# Mutating an antibody Fv against a conjugal transfer protein

The binder covers a patch of helix and neighbouring loops, where charged side chains surround an exposed tyrosine. This surface belongs to the target, a conjugal transfer nickase/helicase domain-containing protein from Erwiniaceae.

Target sequence: MLPESAPAGEESISEVSRQESGKPEITDGEGFLQWLRQSVTDGTLSVNERDSVLHILARFIFVASPDIFYKYLSSAGDDIQDKHQLQKSFEALSVHHSRNGKGLYHYHKYDEPDKSGRFIKVSGYMIETNLIFRKGSCPPDSIWLSPRS

Starting antibody Fv: VH: EVQLQESGPSLVKPSQTLSLTCSVTGDSVSSHQWSWIRKFPGNKLEYMGYISSRGSTNYHPSLKSRISITRDTSKNQHYLQLSSVTTEDTATYYCANNELSYWGEGTLVTVSA VL: DIVLTQSPATLSVTPGDSVSLSCRASQSIRFVVHWYQQKSHESPRLLIKYAELLYSGIPSRFSGSGSGTDFTLSINSVETEDFGMYFCQQSKRQPLTFGGGTKLEIK

Co-folded model of the target and the binder:
């Protein structure tokens, strides 16, 4: 979206922040991915905890959907009006793994760490951990999720 | 399983400091943001504040001068202190996680002379 | 502070009835409202996140809707275990605030 008027405060200026002034240099999906990295780095999103929306599964990080998009939209992505459009913009980055044309993976999330008893079905995207963590800094696998047990 | 359990005195005299402990089992206190909420007689809920995973705090403006939330990662606990209490601080106190999806059992604190 | 006003204060129903509980915000919170159930002598239980997302383990008879300032929690075919207090809560702006609650009771 391009601002209608010249950038009020800052811009008028030059091109610096302007780049078409209020128009992002990155897509909504790119902004979301950047936010995801930052949030993991600064600790505002937990990983591998019972209530986390992020879980390590081997070389991938499971990103719970649609919960993760609502978290982004309620905070850093507050300007974005349409969750569906955001989700499509993220999928367009093609950083998530797909199988048979389907990008969502389905897991069981258990109430107990030994994966006995009650579980719920959760869905999400699988992206490679190197998009979020530097080499050697990725946590071990989540104890809460299992593909089918 | 993850459990949150509040503990502390159930009776506190006016002008004293209310001190409560939230013990966390099955999860790490340093991995999450932790909140305190209280429920007054009459079913009114008030969000009191939180301590972040990095140790920074944020408090309800009306409590800022009297509240302190701290933690001890070696004991896996976080704490609420509320100074200069009055009978209006009588409430059931809960600790909870960031999303308010896991709550402790709550502990009733009565402020009475 | 954002004030959340819940209505009705009390709703008396027979098991099997379908009901809707209202939460109105004093200013737009877009979709950043959450719903909780609290039965006697229990801690609050999260039911719905972000106006419409059913929380893990919550029965599908619960649903949420709304945006902006007007939000609704619906219970399709109330069961006896559903009686208790229901609260809405916003996390759009600090401080986080709760509604005054709706008591769902047996008729």
């Amino acid at each position: 979206m391009l601002p209608e008027s010249a950038p009020a405060g800052e811009e008028s200026i030059s091109e610096v922040s302007r780049q078409e002034s209020g128009k992002p240099e990155i897509t909504d999906g790119e902004g979301f991915l950047q936010w995801l990295r930052q949030s993991v780095t600064d600790g505002t999103l937990s990983v591998n905890e019972r209530d986390s929306v992020l879980h390590i599964l081997a070389r991938f990080i499971f990103v719970a959907s649609p919960d993760i998009f609502y978290k982004y939209l309620s905070s850093a992505g507050d300007d974005i009006q349409d969750k569906h459009q955001l989700q499509k913009s993220f999928e367009a980055l093609s950083v998530h793994h797909s199988r048979n044309g389907k990008g969502l993976y389905h897991y069981h999330k258990y109430d107990e760490p030994d994966k006995s008893g009650r579980f719920i079905k959760v869905s999400g995207y699988m992206i490679e951990t190197n998009l979020i963590f530097r080499k050697g800094s990725c946590p071990p696998d989540s104890i809460w999720l299992s593909p089918r047990s | 399983e993850v459990q949150l359990q509040e503990s502390g005195p159930s009776l506190v005299k006016p002008s004293q400091t209310l001190s409560l402990t939230c013990s966390v089992t099955g999860d790490s206190v340093s991995s999450h943001q932790w909140s305190w909420i209280r429920k007054f007689p009459g079913n009114k809920l008030e969000y009191m504040g939180y301590i972040s995973s990095r140790g920074s705090t944020n408090y309800h403006p009306s409590l800022k001068s009297r509240i302190s939330i701290t933690r001890d990662t070696s004991k896996n606990q976080h704490y609420l202190q509320l100074s200069s209490v009055t009978t209006e601080d009588t409430a059931t106190y809960y600790c909870a996680n960031n999303e308010l999806s896991y709550w402790g059992e709550g502990t009733l604190v009565t402020v009475s002379a | 502070d954002i004030v959340l006003t819940q209505s009705p204060a009390t709703l008396s129903v027979t098991p099997g009835d379908s009901v809707s509980l209202s939460c109105r915000a004093s200013q737009s919170i877009r979709f950043v409202v959450h719903w909780y159930q609290q039965k006697s002598h229990e801690s609050p239980r999260l039911l719905i996140k972000y106006a419409e997302l059913l929380y893990s383990g919550i029965p599908s008879r619960f649903s949420g809707s709304g945006s902006g300032t007007d939000f609704t929690l619906s219970i399709n075919s109330v069961e006896t275990e559903d009686f208790g207090m229901y609260f809405c809560q916003q996390s759009k702006r600090q401080p986080l605030t709760f509604g005054g609650g709706t008591k769902l009771e047996i008729k």

Numbering is sequential along each chain, and binder residues are marked heavy or light. Initially, the light chain lies mainly against the target's P66–S74 helix and the loop around D78, while the heavy chain meets the target's E49–D51 loop. Every structure and every change in binding here comes from computation, not measurement.

Each mutant is built from and compared with the working design, the best so far.

## 1. Light L53P

Does light L53P compromise predicted binding relative to the starting design?

Prediction: Yes, it does. Light L53, in CDR-L2, rests against target P66, D67 and Y70, and the mutant cannot be placed reliably. Proline probably sacrifices that packing and may distort the loop.

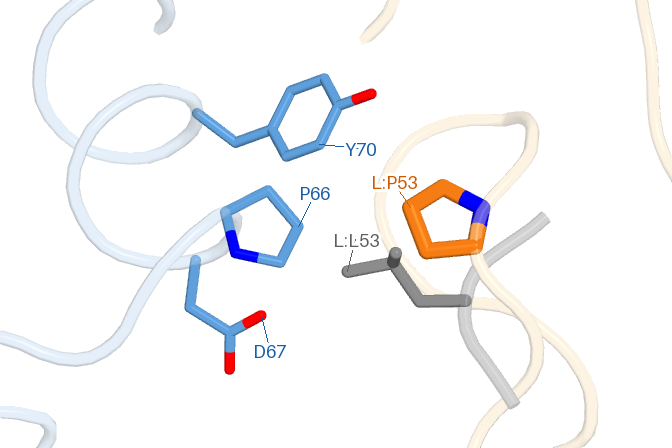
Light L53P, with the old side chain gray, the new one orange, and target P66, D67 and Y70 blue. Throughout, dashed lines are the polar contacts of just the one model drawn; the text goes by what most predictions agree on, which may be fewer bonds.

## 2. Heavy L100M

Does heavy L100M improve predicted binding?

Prediction: No, it makes binding worse. Heavy L100, in CDR-H3, has no lasting target contact, yet methionine leaves the binding mode uncertain. The contacts do not explain the loss.

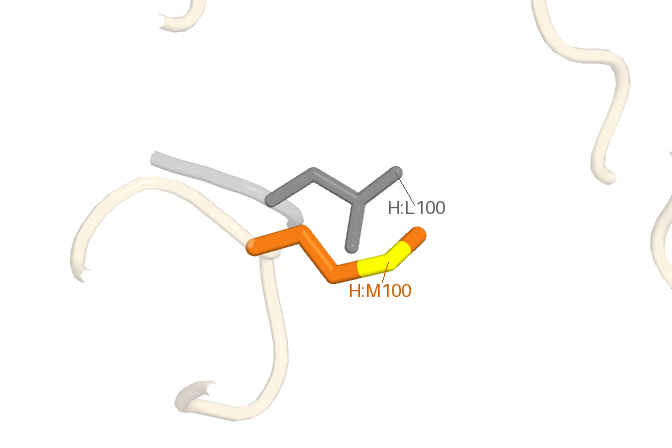
Heavy L100M, with no target residue near enough to draw.

## 3. Light V32I

Up, down, or flat: modelled binding after light V32I?

Prediction: Down. Light V32, in CDR-L1, sits against target S74, and isoleucine yields no dependable complex. There may be too little room beside the helix for an extra carbon.

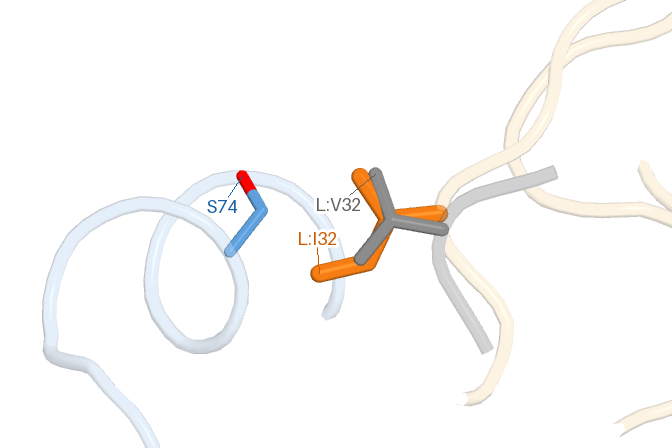
Light V32I beside target S74.

## 4. Heavy L100M/light F31Y

Does heavy L100M/light F31Y compromise computed binding?

Prediction: Yes, it weakens it. Light F31 lies against target Y70, L73 and S74, while heavy L100 has no steady partner. The mutant's placement is unresolved. Since L100M is unfavorable alone, the tyrosine's added hydroxyl need not be to blame.

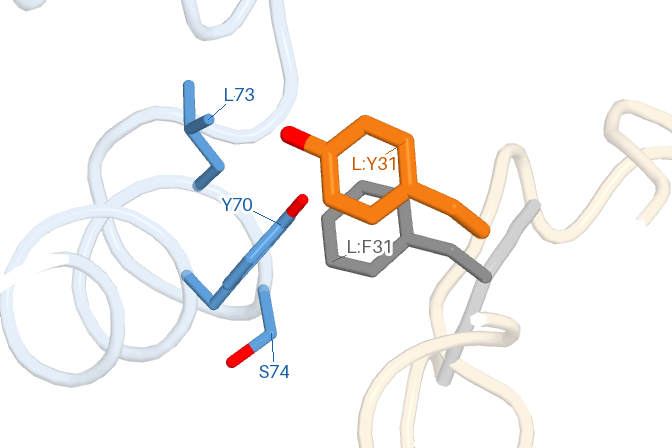
Light F31Y beside target Y70, L73 and S74.

## 5. Heavy S28K/H32F

Is heavy S28K/H32F expected to improve binding?

Prediction: No, binding worsens. In CDR-H1, heavy S28 makes no regular contact, while heavy H32 leans on target E49. The mutant docks unconvincingly. Phenylalanine may be a poor neighbour for a carboxylate, although the lysine could also contribute.

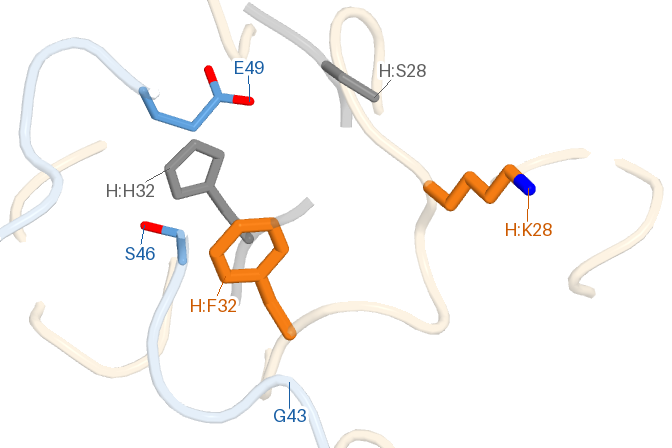
Heavy S28K/H32F with target G43, S46 and E49.

## 6. Heavy Y102L/light R30H

Up, down, or flat: predicted binding after heavy Y102L/light R30H?

Prediction: Down. Heavy Y102 rests on target R50. Light R30 forms a salt bridge with target D78 and hydrogen bonds to the backbone of target L73, D78 and I80. No trustworthy arrangement emerges for the mutant. A short, mostly neutral histidine probably cannot sustain that network, though losing the tyrosine may matter too.

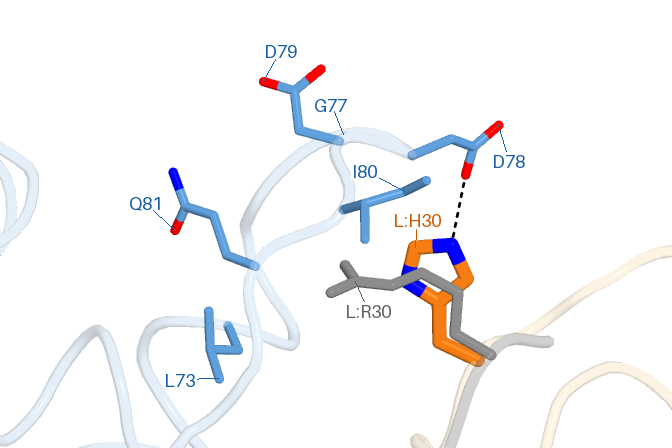
Light R30H with target L73 and G77 through Q81.

## 7. Light V32A/S56G

Does light V32A/S56G compromise modelled binding?

Prediction: No, it is an improvement. The smaller residues only graze target S74 and I120, where their predecessors pack, and the binder shifts. Heavy V2 reaches target W144, light R30 hydrogen-bonds to the target G77 backbone, and light Y50 to target K71, while light F31 leaves target S74.

Trimming may let the Fv settle better, but neither mutation is isolated. Both enter the working design.

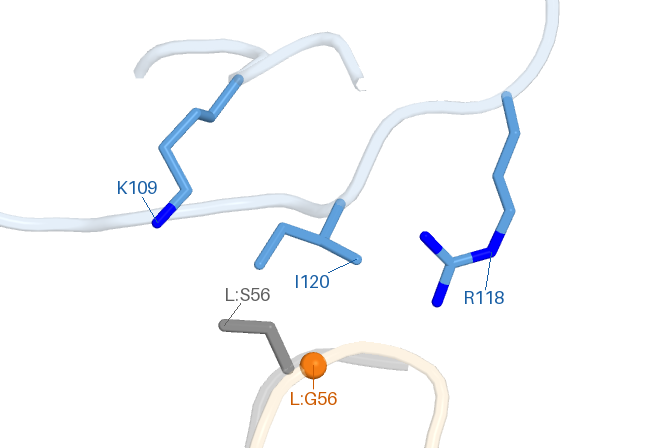
Light S56G with target K109, R118 and I120.

## 8. Heavy W34R

Does heavy W34R improve computed binding?

Prediction: Yes, greatly. Neither side chain holds a steady target contact at this CDR-H1 position, and new packing between heavy D27 and target W144 hardly explains so large a gain. Positive charge may suit the acidic loop bearing target E49 and D51. The mutation is carried forward.

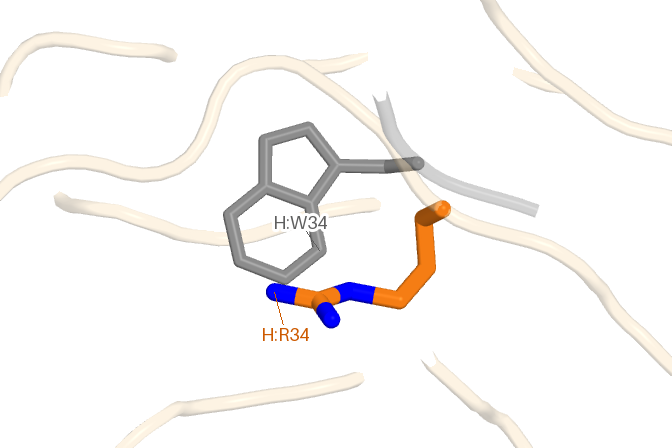
Heavy W34R, with no target residue within drawing range.

## 9. Heavy S101K/light A32K

Up, down, or flat: expected binding after heavy S101K/light A32K?

Prediction: Far down. Heavy S101 hydrogen-bonds to target D51, and light A32 brushes target S74. With the lysines, no reliable complex emerges. Although lysine complements aspartate in charge, its length may crowd either site.

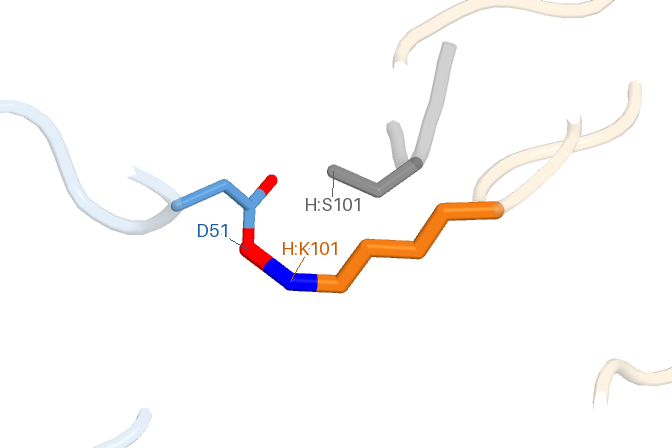
Heavy S101K beside target D51.

## 10. Heavy N97Y/light R93Q

Does heavy N97Y/light R93Q compromise predicted binding?

Prediction: Yes, severely. Heavy N97 now only skims target D51, and light R93 has no stable target partner. These sparse contacts and the mutant's uncertain placement leave the cause open: added bulk in CDR-H3 and lost charge in CDR-L3 are both plausible.

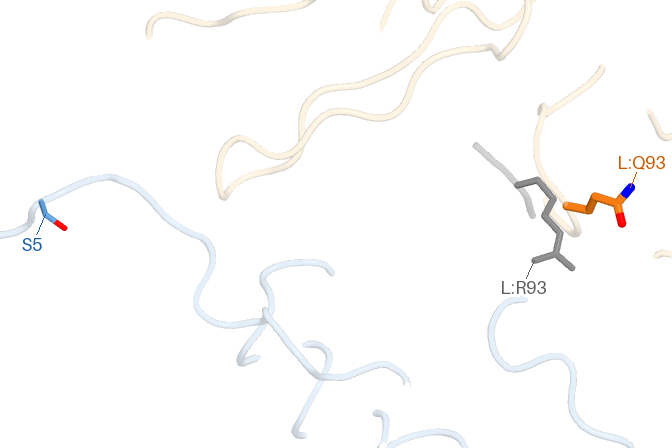
Light R93Q with target S5.

## 11. Heavy L100I/S101R

Does heavy L100I/S101R improve modelled binding?

Prediction: No, it makes binding much worse. Heavy L100 lacks a steady contact, whereas heavy S101 hydrogen-bonds to target D51. The mutant finds no convincing fit. A long cation again seems a poor replacement for this serine, though neither mutant tests that alone.

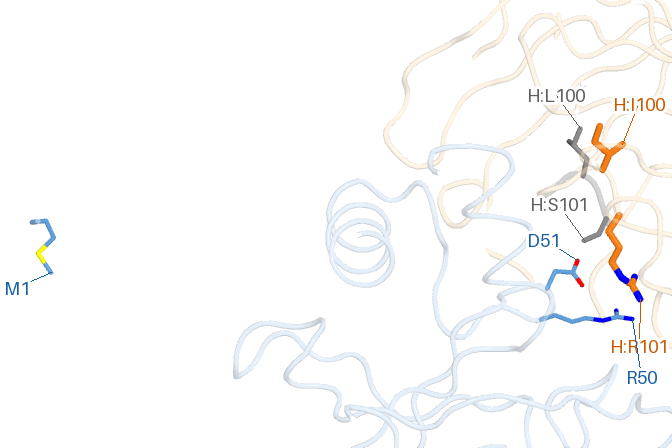
Heavy L100I/S101R with target M1, R50 and D51.

## 12. Heavy H32G/Y50R

Up, down, or flat: computed binding after heavy H32G/Y50R?

Prediction: Up. Heavy H32 by now only grazes target E49, and glycine lightly touches both it and target S46. In CDR-H2, heavy Y50R gives up a faint contact with target P3. Heavy D27 trades packing against target W144 for packing against E49 and a hydrogen bond to the target R50 backbone. Heavy V2 also packs against target R50.

Glycine may let CDR-H1 settle closer, or the added positive charge may help. The working design takes both mutations.

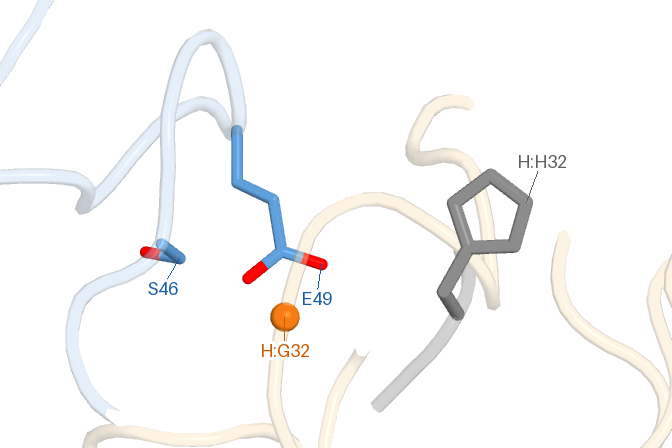
Heavy H32G with target S46 and E49, the old binder overlaid on the new pose.

## 13. Heavy N98S/light F31Y

Is heavy N98S/light F31Y expected to compromise binding?

Prediction: No, it roughly matches the working design. Heavy S98 replaces glancing contacts with a hydrogen bond to target E49. Light Y31 keeps the packing against target Y70 but loses L73 and S74. Light R30 swaps its salt bridge with target D78 for a backbone hydrogen bond, and heavy Q33 leaves target T44. These changes may be minor or cancel out, and neither mutation is kept.

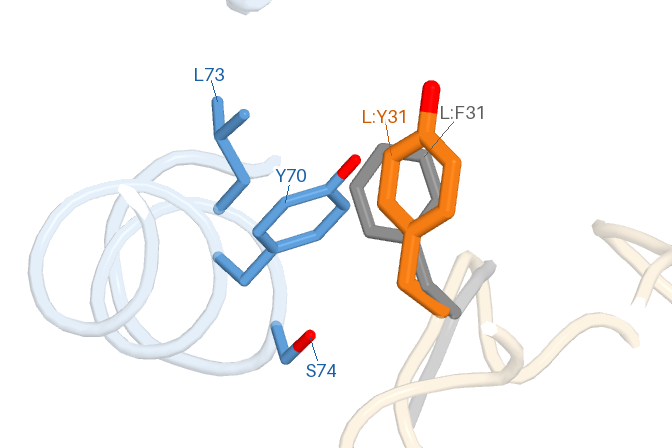
Light F31Y with target Y70, L73 and S74.

## 14. Light R30K

Does light R30K improve predicted binding?

Prediction: No, it is roughly neutral. Lysine preserves the salt bridge to target D78 and the backbone hydrogen bonds to target L73 and I80, while the bond to G77 moves to D78. Heavy Q33 loses its packing against target T44. Either long cation apparently serves, and arginine stays.

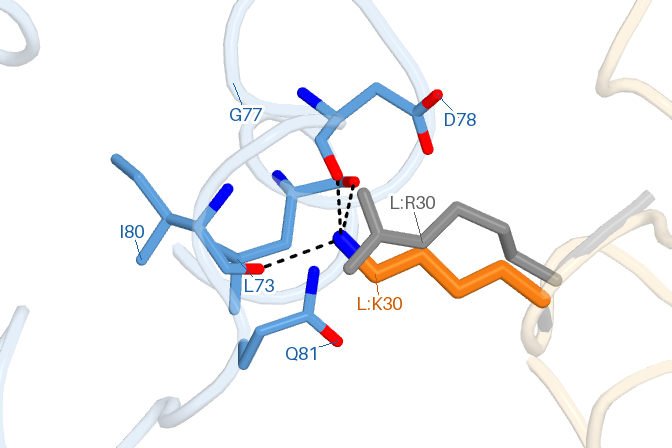
Light R30K with target L73, G77, D78, I80 and Q81.

## 15. Light R93K

Up, down, or flat: modelled binding after light R93K?

Prediction: Flat. Neither residue steadily engages the target, and the charge is conserved, which probably explains the tolerance. Light R30 gains a hydrogen bond to the target D78 backbone without evident benefit, and the working design stands.

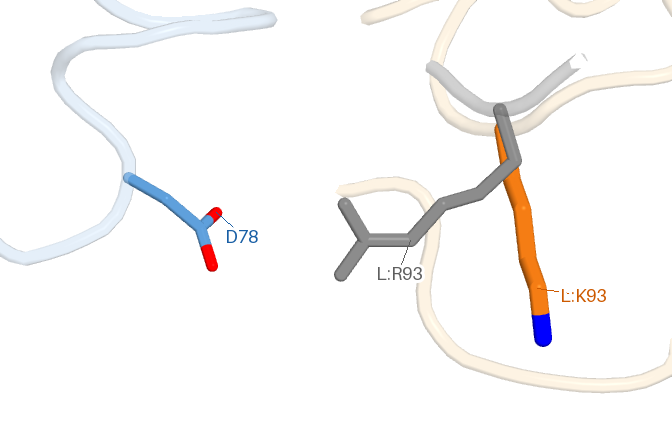
Light R93K with target D78.

## 16. Heavy N98S

Does heavy N98S alone compromise computed binding?

Prediction: No, binding is about the same. Asparagine skims target T44, S46, E49 and K71, whereas serine hydrogen-bonds to E49. The new bond may merely replace one to water, and the mutation is not adopted.

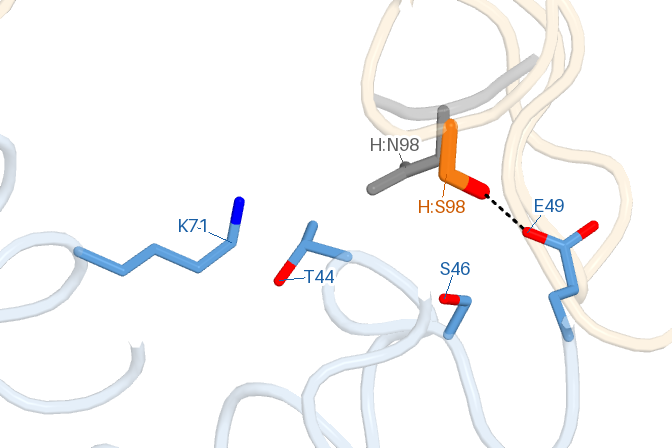
Heavy N98S with target T44, S46, E49 and K71.

## What the target favors

The best design is mutant 12, carrying heavy H32G/W34R/Y50R and light V32A/S56G. It is predicted to bind far better than the start. In its confidently modelled interface, heavy R34 forms a salt bridge with target E49.

Final sequence: VH: EVQLQESGPSLVKPSQTLSLTCSVTGDSVSSGQRSWIRKFPGNKLEYMGRISSRGSTNYHPSLKSRISITRDTSKNQHYLQLSSVTTEDTATYYCANNELSYWGEGTLVTVSA VL: DIVLTQSPATLSVTPGDSVSLSCRASQSIRFAVHWYQQKSHESPRLLIKYAELLYGGIPSRFSGSGSGTDFTLSINSVETEDFGMYFCQQSKRQPLTFGGGTKLEIK

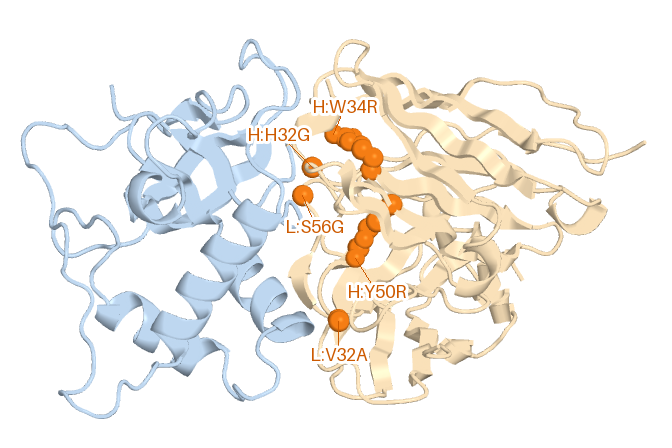
The final complex, with the target pale blue, the binder pale orange, and side chains that differ from the start as orange spheres.

Along the target's helix, the predictions favor hydrophobic and aromatic packing around Y70 from light F31, Y50 and L53. Salt bridges flank it, from light K49 to target D67 and from heavy E99 to target K71. The target's D78 loop suits arginine or lysine at light 30, supported by light K92.

At the target's E49–D51 loop, they favor arginine at heavy 34, the only gain traced to a single mutation, with a small hydrogen-bonding serine retained at heavy 101 and tyrosine at heavy 102. Small residues at light 32, light 56 and heavy 32, and arginine at heavy 50, also fare well, though only paired mutations support them.

The predictions discourage proline at light 53, methionine at heavy 100 and added bulk at light 32. Less certainly, they disfavor long cations at heavy 101, histidine at light 30, phenylalanine at heavy 32 and tyrosine at heavy 97.